The target was bacterial NADH-quinone oxidoreductase subunit C.

Target sequence: MGTRYLSGLELAHRISQRLPEAVVDANPEWVEVRPDDLVEVCRFLRDDEETDFKFLSCLTAVDRLDHFEVVYHLQSFRLNQLGVLKVKVWDREEPEVPSVTSVWLGADLQEREAYDLMGIRFRGHPDLRRLFLWEGFPGHPLRKDWLAMPGQRMPGLQRFPGEPGEPDTGRG

Starting nanobody, numbered sequentially like the target: QVQLVESGGGLVQAGGSLRLSCAASGSISSFIAIGWYRQAPGKQRELVAAINKLDFIKYADSVKGRFTLSRDNAKNTVYLQMNSLKPEDTAVYYCNVVGRPRYWGQGTQVTVSS

In silico complex, binder last:
């Protein structure tokens, strides 16, 4: 028996019945909601008997150049269904969305991964810090503009591969 | 620039009716929903009714069955028909557009006398 996707249009209709101000857009593949309503939407989708999304199977961040997307893949084992929820983040300088760790404990490390690699902050995360890269690593390497970010143009050329690099070696 | 102009407020006796209107002008980026909030003296602003681009409408519990939100897209206008008004409905009513960013009107006073 294959896994079924609940349509983003169906998600939009269900969310709109309770939170009409939350739904930004939808199509058969996903529903987009406002970041300000994200946590409340997630709680609704987790707790409602007809959606029952008790599990966050995947959280991914996508760089669309003029904005970021955070995409939430939701799963109900009881109903054998999946759903896709997204938010857009238009501020590339200080990108931020609410943390959903209060809804799914499994979001903890997945939000840290997105922060580490994309630089998206998750407001209310209990311990938001880099997951894979060291704290001095220059920038967020999955961003499409990473080579243009401060510190990317001055790697430590004198260091052996694998050592922590210092971006400023005194060269202009 | 988005501007929201409310009209239709005023003084009415309990049990009476009023019809608020909100005309929107300008470009609204990322339109999501439009509706009405209200704020009584000393209270927090609260949602009264909103309609989204999928035409779903939510009403506050205190106004369900008495208020009706409708939209006239040809005139770019939303209406709040308020029936069976109570003194507790006395407040400043604000038109609100949810988009990027959220926009507010100037407010129109509704006073319901007993």
């Amino acid at each position: 028996m294959g896994t079924r996707y609940l349509s983003g249009l169906e998600l939009a209709h269900r969310i709109s019945q309770r939170l009409p101000e939350a739904v930004v857009d939808a199509n058969p593949e996903w529903v987009e909601v406002r970041p300000d309503d994200l946590v409340e939407v997630c709680r609704f989708l987790r707790d409602d008997e007809e959606t029952d999304f008790k599990f966050l199977s995947c959280l991914t961040a996508v760089d669309r150049l003029d904005h970021f997307e955070v995409v939430y893949h939701l799963q109900s084992f009881r109903l054998n269904q999946l759903g896709v929820l997204k938010v857009k983040v238009w501020d590339r300088e200080e990108p931020e969305v609410p943390s959903v760790t209060s809804v799914w404990l499994g979001a903890d490390l997945q939000e840290r991964e997105a922060y580490d690699l994309m630089g998206i902050r998750f407001r209310g995360h209990p311990d938001l810090r880099r997951l894979f890269l060291w704290e001095g690593f220059p920038g967020h390497p999955l961003r499409k503009d990473w080579l243009a970010m401060p510190g990317q143009r001055m790697p430590g050329l004198q260091r052996f591969p694998g050592e922590p690099g210092e971006p400023d070696t005194g060269r202009g | 620039q988005v501007q929201l102009v409310e009209s239709g407020g005023g003084l009415v006796q309990a049990g009476g009716s009023l019809r608020l209107s909100c005309a929107a002008s300008g470009s609204i980026s990322s339109f999501i929903a439009i509706g009405w909030y209200r704020q009584a003296p000393g209270k927090q602003r609260e949602l009264v009714a909103a309609i989204n681009k999928l035409d779903f409408i939510k009403y506050a519990d205190s106004v369900k069955g008495r208020f009706t939100l409708s939209r006239d897209n040809a005139k770019n206008t939303v209406y709040l028909q308020m029936n069976s008004l109570k003194p507790e409905d006395t407040a400043v009513y604000y038109c609100n557009v949810v988009g990027r960013p959220r926009y507010w009107g100037q407010g129109t006073q509704v006073t319901v006398s007993s």

All structures and effects on binding described here were computed, and none was measured.

In the first trial, V98F ranked far lower than the starting design, which served as the parent. Val98, in the binder's CDR3, had packed against the target's Glu21 and Arg34. The variant could not be placed on the target with confidence, suggesting that the space beside these charged residues accommodated a compact side chain but not an aromatic ring.

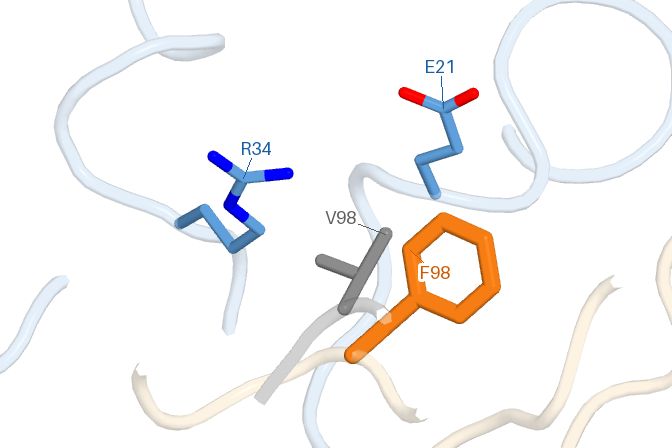
V98F beside target Glu21 and Arg34, with the old side chain in gray, the new one in orange and target residues in blue. Each close-up shows one of several predicted models, with close polar atoms joined by dashes; some don't hold up in repeat predictions, and the text doesn't count them.

For F56Y, the predicted effect was strongly negative. The binder's Phe56, in CDR2, had rested on His13, Ser16 and Gln17 of a target helix, whereas the tyrosine variant had no reliable binding pose. Tyrosine adds only a hydroxyl, which may have lacked either room or a hydrogen-bonding partner.

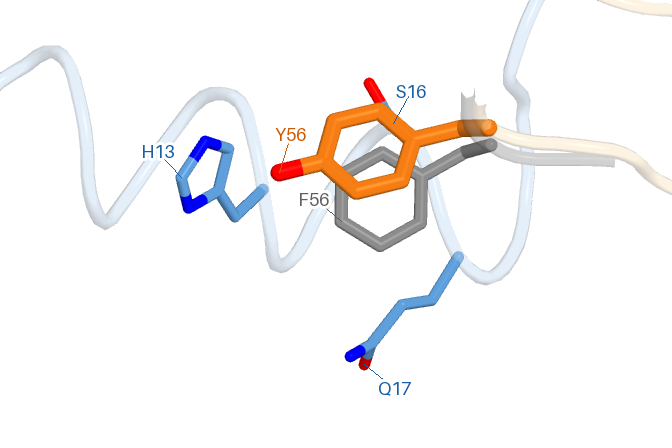
F56Y laid onto the parent's pose, with target His13, Ser16 and Gln17.

Predicted affinity fell sharply with N96Y. Asn96, at the base of CDR3, had only grazed the target's Glu21, yet its replacement left the complex without a dependable model. So marginal a contact was unlikely to explain the loss, and the large ring may instead have crowded the glutamate's surroundings.

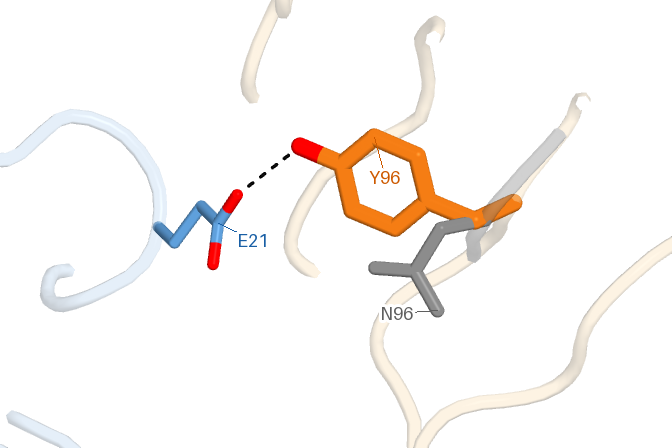
N96Y near target Glu21.

The pair N52Y+R100K ranked far below the parent. In CDR2, Asn52 had hydrogen-bonded to the target's Ser16 and to the backbone of Pro20, against which it also packed. In CDR3, Arg100 had lain on the target's Trp90. No convincing pose emerged for the variant, and the effect could not be assigned to either edit.

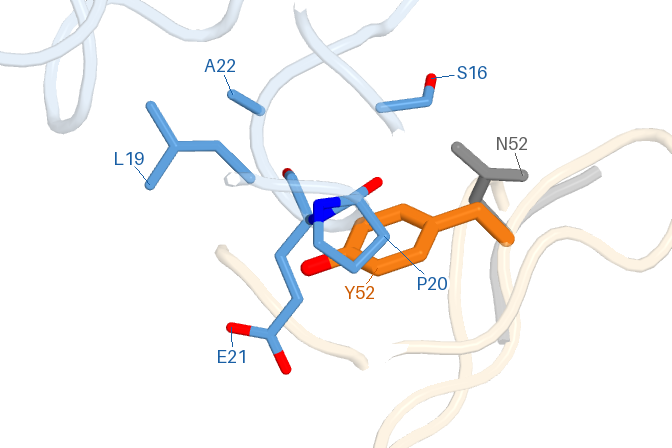
N52Y laid onto the parent's pose, with target Ser16, Pro20 and Glu21.

A50V raised predicted affinity and was carried forward. Both alanine and valine at this CDR2 position packed against the target's Glu21. Since the partner was unchanged, valine's two extra methyl groups probably filled the space beside the glutamate more completely, without displacing it.

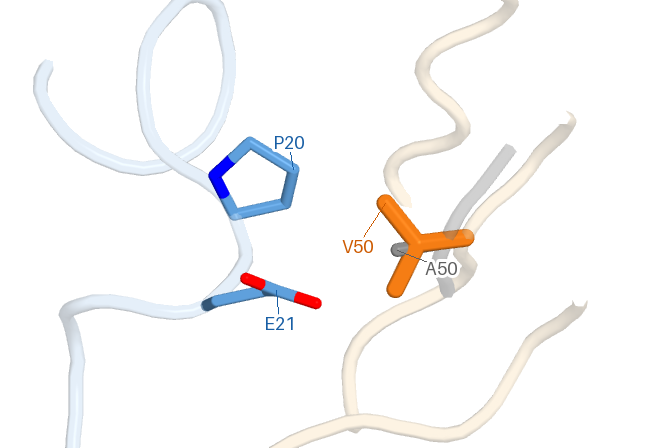
A50V beside target Pro20 and Glu21.

With F56W, predicted affinity was much lower, and the parent was kept. The packing of the binder's Phe56 on target His13, Ser16 and Gln17 gave way to an uncertain placement of the whole nanobody. Like tyrosine, tryptophan is larger than phenylalanine and carries a polar group, so aromatic character alone appeared insufficient on this helix.

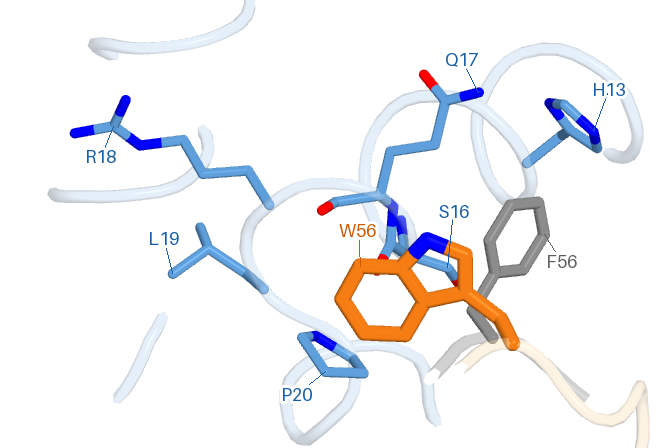
F56W laid onto the parent's pose, with target residues including His13, Ser16 and Gln17.

L54F ranked higher and joined A50V in the parent. Leu54, in CDR2, had packed only on the target's Ala12. Phenylalanine kept that contact and also reached Val23 and Asp25. The broader ring seemed to bridge the helix and the beginning of the nearby strand, covering surface that leucine had left unused.

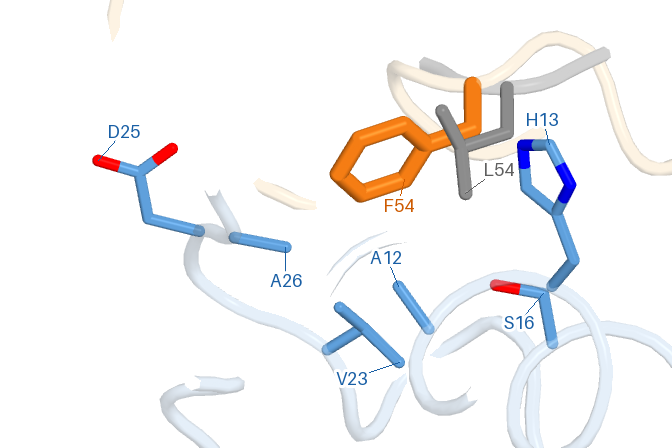
L54F with target residues including Ala12, Val23 and Asp25.

The predicted effect of V50I was negative, and valine was retained. Isoleucine still packed on the target's Glu21, but the binder's Ala33, in CDR1, lost its own contact with that residue. The extra carbon may have nudged the glutamate away from Ala33. Of the three sizes tried at position 50, the intermediate one fitted best.

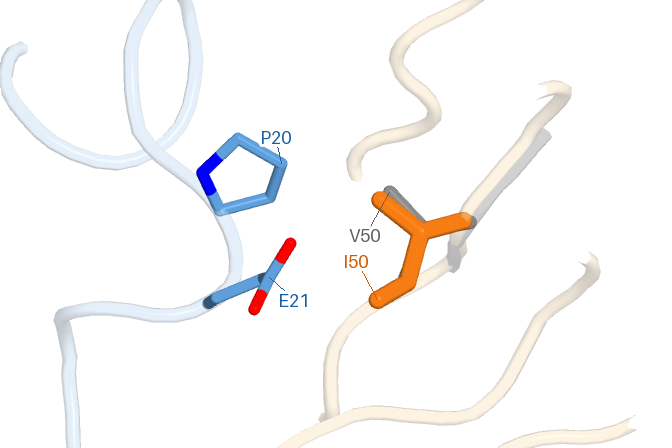
V50I beside target Pro20 and Glu21.

K53L lowered predicted affinity substantially. Lys53, in CDR2, had formed a hydrogen bond to the backbone of the target's Val24, whereas leucine made no persistent contact. The pose shifted: the binder's Ile32 lost target Glu21 and Arg34, and its Ala33 lost Glu21. The binder's Lys58 gained packing and a salt bridge with Glu21, but this did not compensate. Lys53 probably helped to hold the nanobody in register along the strand, through a bond that a hydrocarbon side chain cannot make.

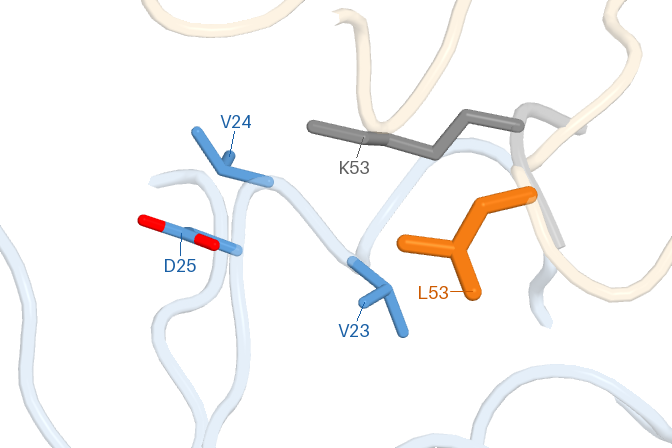
K53L near target Val23, Val24 and Asp25.

I32L also ranked far lower than the parent. The binder's Ile32, in CDR1, had packed on the target's Glu21, Val24 and Arg34. Leucine kept Val24 but exchanged the other partners for Asp25 and Ala26. Because the two side chains are isomers, shape was the likely cause, with branching at the β-carbon better suited to the surface around Glu21 and Arg34.

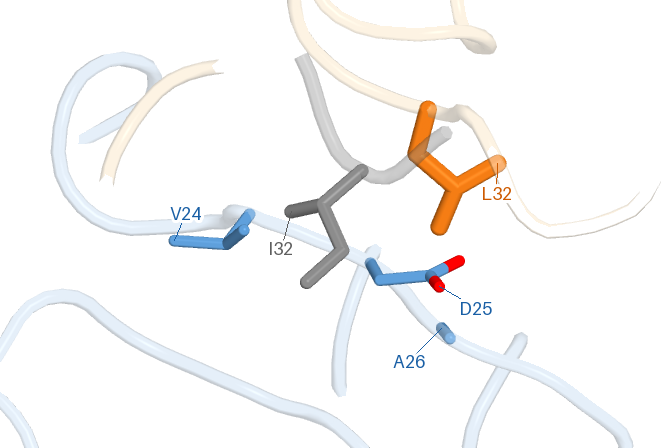
I32L with target Val24, Asp25 and Ala26, the old binder laid onto the new pose.

R100D had a large negative predicted effect. The binder's Arg100 had packed on the target's Trp90, while aspartate found no lasting partner. The pose moved much as it had with K53L: binder Lys58 formed a salt bridge with target Glu21, binder Ile32 lost Glu21 and Arg34, and binder Ala33 lost Glu21. Arginine's long chain and flat, positive tip suit an indole ring, and a short carboxylate offers neither.

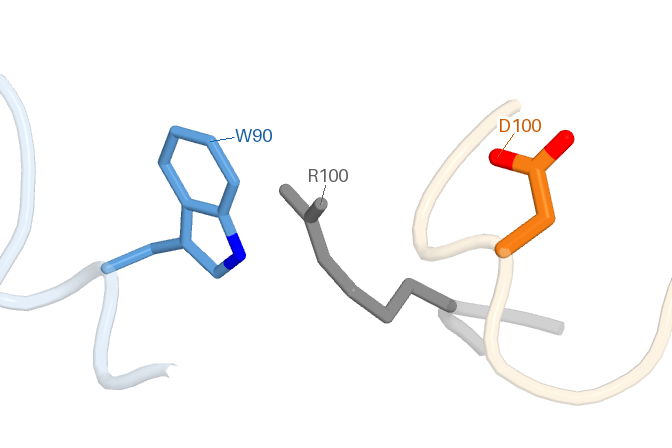
R100D near target Trp90.

Predicted affinity fell steeply with R102G. Arg102, in CDR3, had formed a salt bridge with the target's Glu21 while lying close to the like charge of target Arg34. The glycine variant yielded no trustworthy pose. The salt bridge was apparently worth more than the repulsion it brought, although glycine may also have loosened the loop.

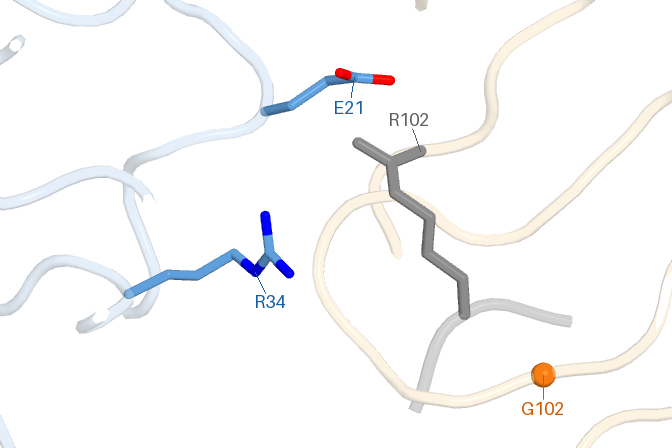
R102G laid onto the parent's pose, with target Glu21 and Arg34.

V50I+F56H ranked much lower. In the parent, the binder's Val50 had packed on target Glu21, and its Phe56 on His13, Ser16 and Gln17. The variant's placement was too uncertain to define new contacts. V50I alone had caused a milder decline, which suggested that the smaller, more polar histidine ring added to the loss, although F56H was not tested separately.

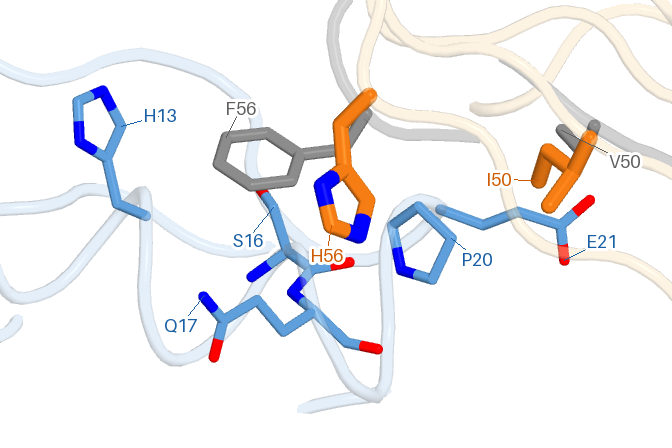
V50I+F56H laid onto the parent's pose, with target His13, Ser16, Gln17, Pro20 and Glu21.

For K58W, predicted affinity was far lower. Lys58, at the end of CDR2, had hydrogen-bonded to the backbone of the target's Arg18 and packed on Pro20. With tryptophan, no pose was well supported. A slender, flexible lysine can lie along a proline while reaching a backbone carbonyl, a combination probably unavailable to a bulky, rigid indole.

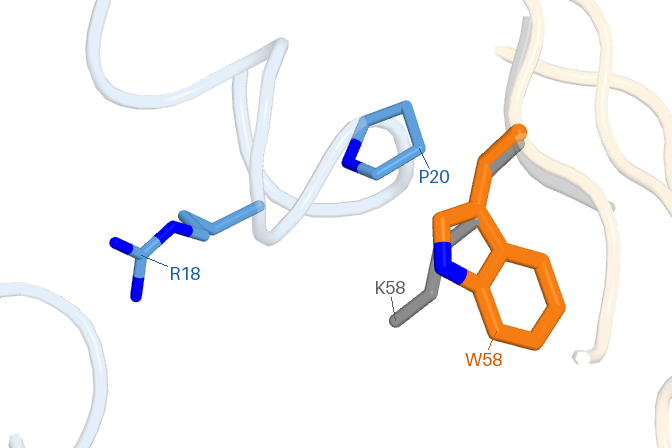
K58W laid onto the parent's pose, with target Arg18 and Pro20.

The predicted effect of S30E+I32V was positive, and both CDR1 edits entered the parent. The binder's Ser30 had made no stable contact. Glu30 packed on the target's Val24 and Trp90 and hydrogen-bonded to Trp90, despite approaching the like charge of target Glu32. The binder's Val32 preserved isoleucine's contacts with Glu21, Val24 and Arg34 and added Val23, consistent with a preference for β-branching. Either edit, or both, could have produced the gain.

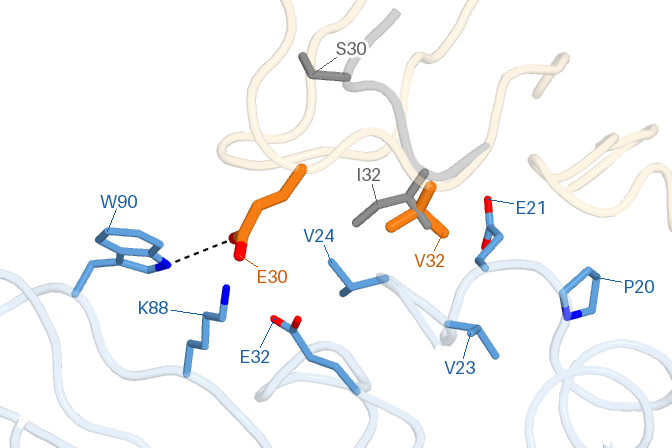
S30E+I32V with target residues including Glu21, Val23, Val24, Glu32 and Trp90.

N52Y on its own left predicted affinity about unchanged and was not adopted. The binder's Asn52 had engaged target Ser16 and Pro20. Tyr52 instead packed on Ala12 and His13 and hydrogen-bonded to both the side chain and backbone of His13. The nanobody took a different pose, so the similar rank did not show that tyrosine fitted the original site. Nor did it establish R100K as the cause of the loss with N52Y+R100K, because the parent had since changed.

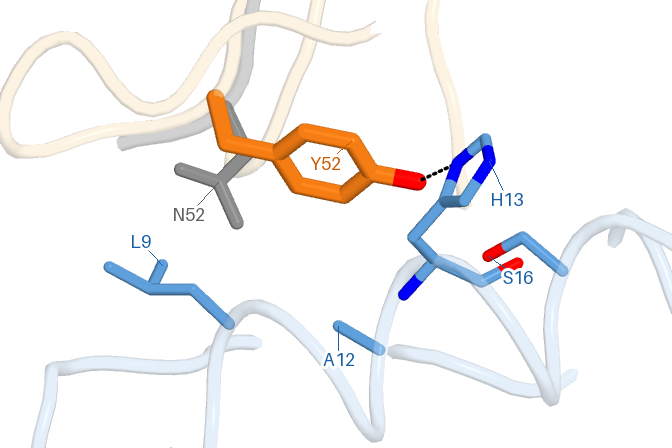
N52Y with target Leu9, Ala12, His13 and Ser16, the old binder laid onto the new pose.

R100E ranked far lower, and arginine was retained. Unlike Arg100, glutamate made no sustained contact with the target's Trp90 or any other target residue. The pose shifted, again forming a salt bridge between binder Lys58 and target Glu21. The binder's Glu30 left the vicinity of target Glu32 and lost its packing on Val24 and its hydrogen bond to Trp90. As both acidic replacements fared poorly, negative charge appeared unsuitable here at either length.

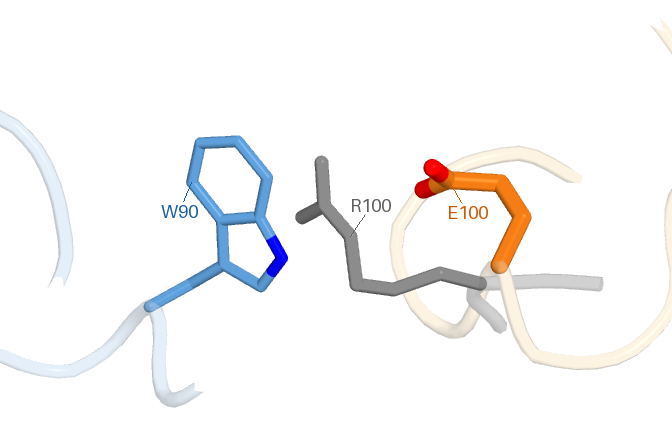
R100E near target Trp90.

The best design overall carried S30E+I32V+A50V+L54F. It ranked far higher than the starting nanobody, and its interface was modelled with confidence.

Final sequence: QVQLVESGGGLVQAGGSLRLSCAASGSISEFVAIGWYRQAPGKQRELVAVINKFDFIKYADSVKGRFTLSRDNAKNTVYLQMNSLKPEDTAVYYCNVVGRPRYWGQGTQVTVSS

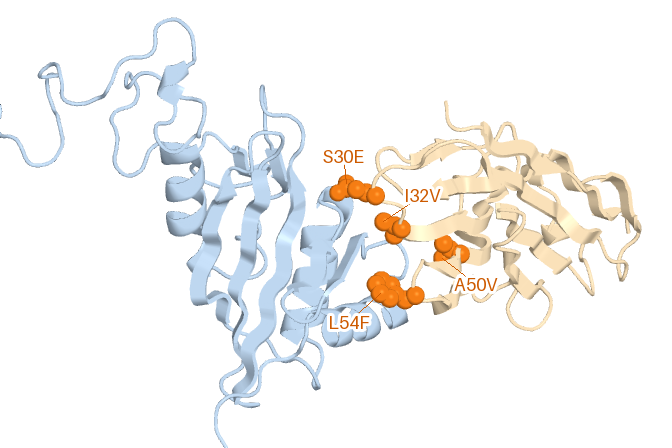
The final complex, with the target in pale blue, the binder in pale orange and side chains that differ from the start as orange spheres.

Taken together, the predictions favored a binder that closely enclosed the target's Glu21. The binder's framework Tyr37 supplied a hydrogen bond and Arg102 a salt bridge, while Val32, Ala33, Val50 and Val98 packed around it. Compact side chains suited this site, with valine preferred at position 50 and a β-branched residue at 32. Aromatic rings at 96 or 98, isoleucine at 50, leucine at 32 and glycine at 102 were disfavored.

On the target helix, the predictions favored phenylalanine at binder positions 54 and 56. In the final model, Phe54 covered Ala12, His13 and Val23, and Phe56 covered His13, Ser16 and Gln17, where larger or more polar rings fared poorly. The binder's Asn52, Lys53 and Lys58 hydrogen-bonded to the target backbone at Pro20, Val24 and Arg18, respectively, and hydrophobic replacements for either lysine were costly. At the target's Trp90, the favored arrangement was binder Arg100 packing on the ring, with Glu30 supplying a hydrogen bond, although the benefit of Glu30 was seen only together with Val32. Acidic side chains at position 100 were best avoided.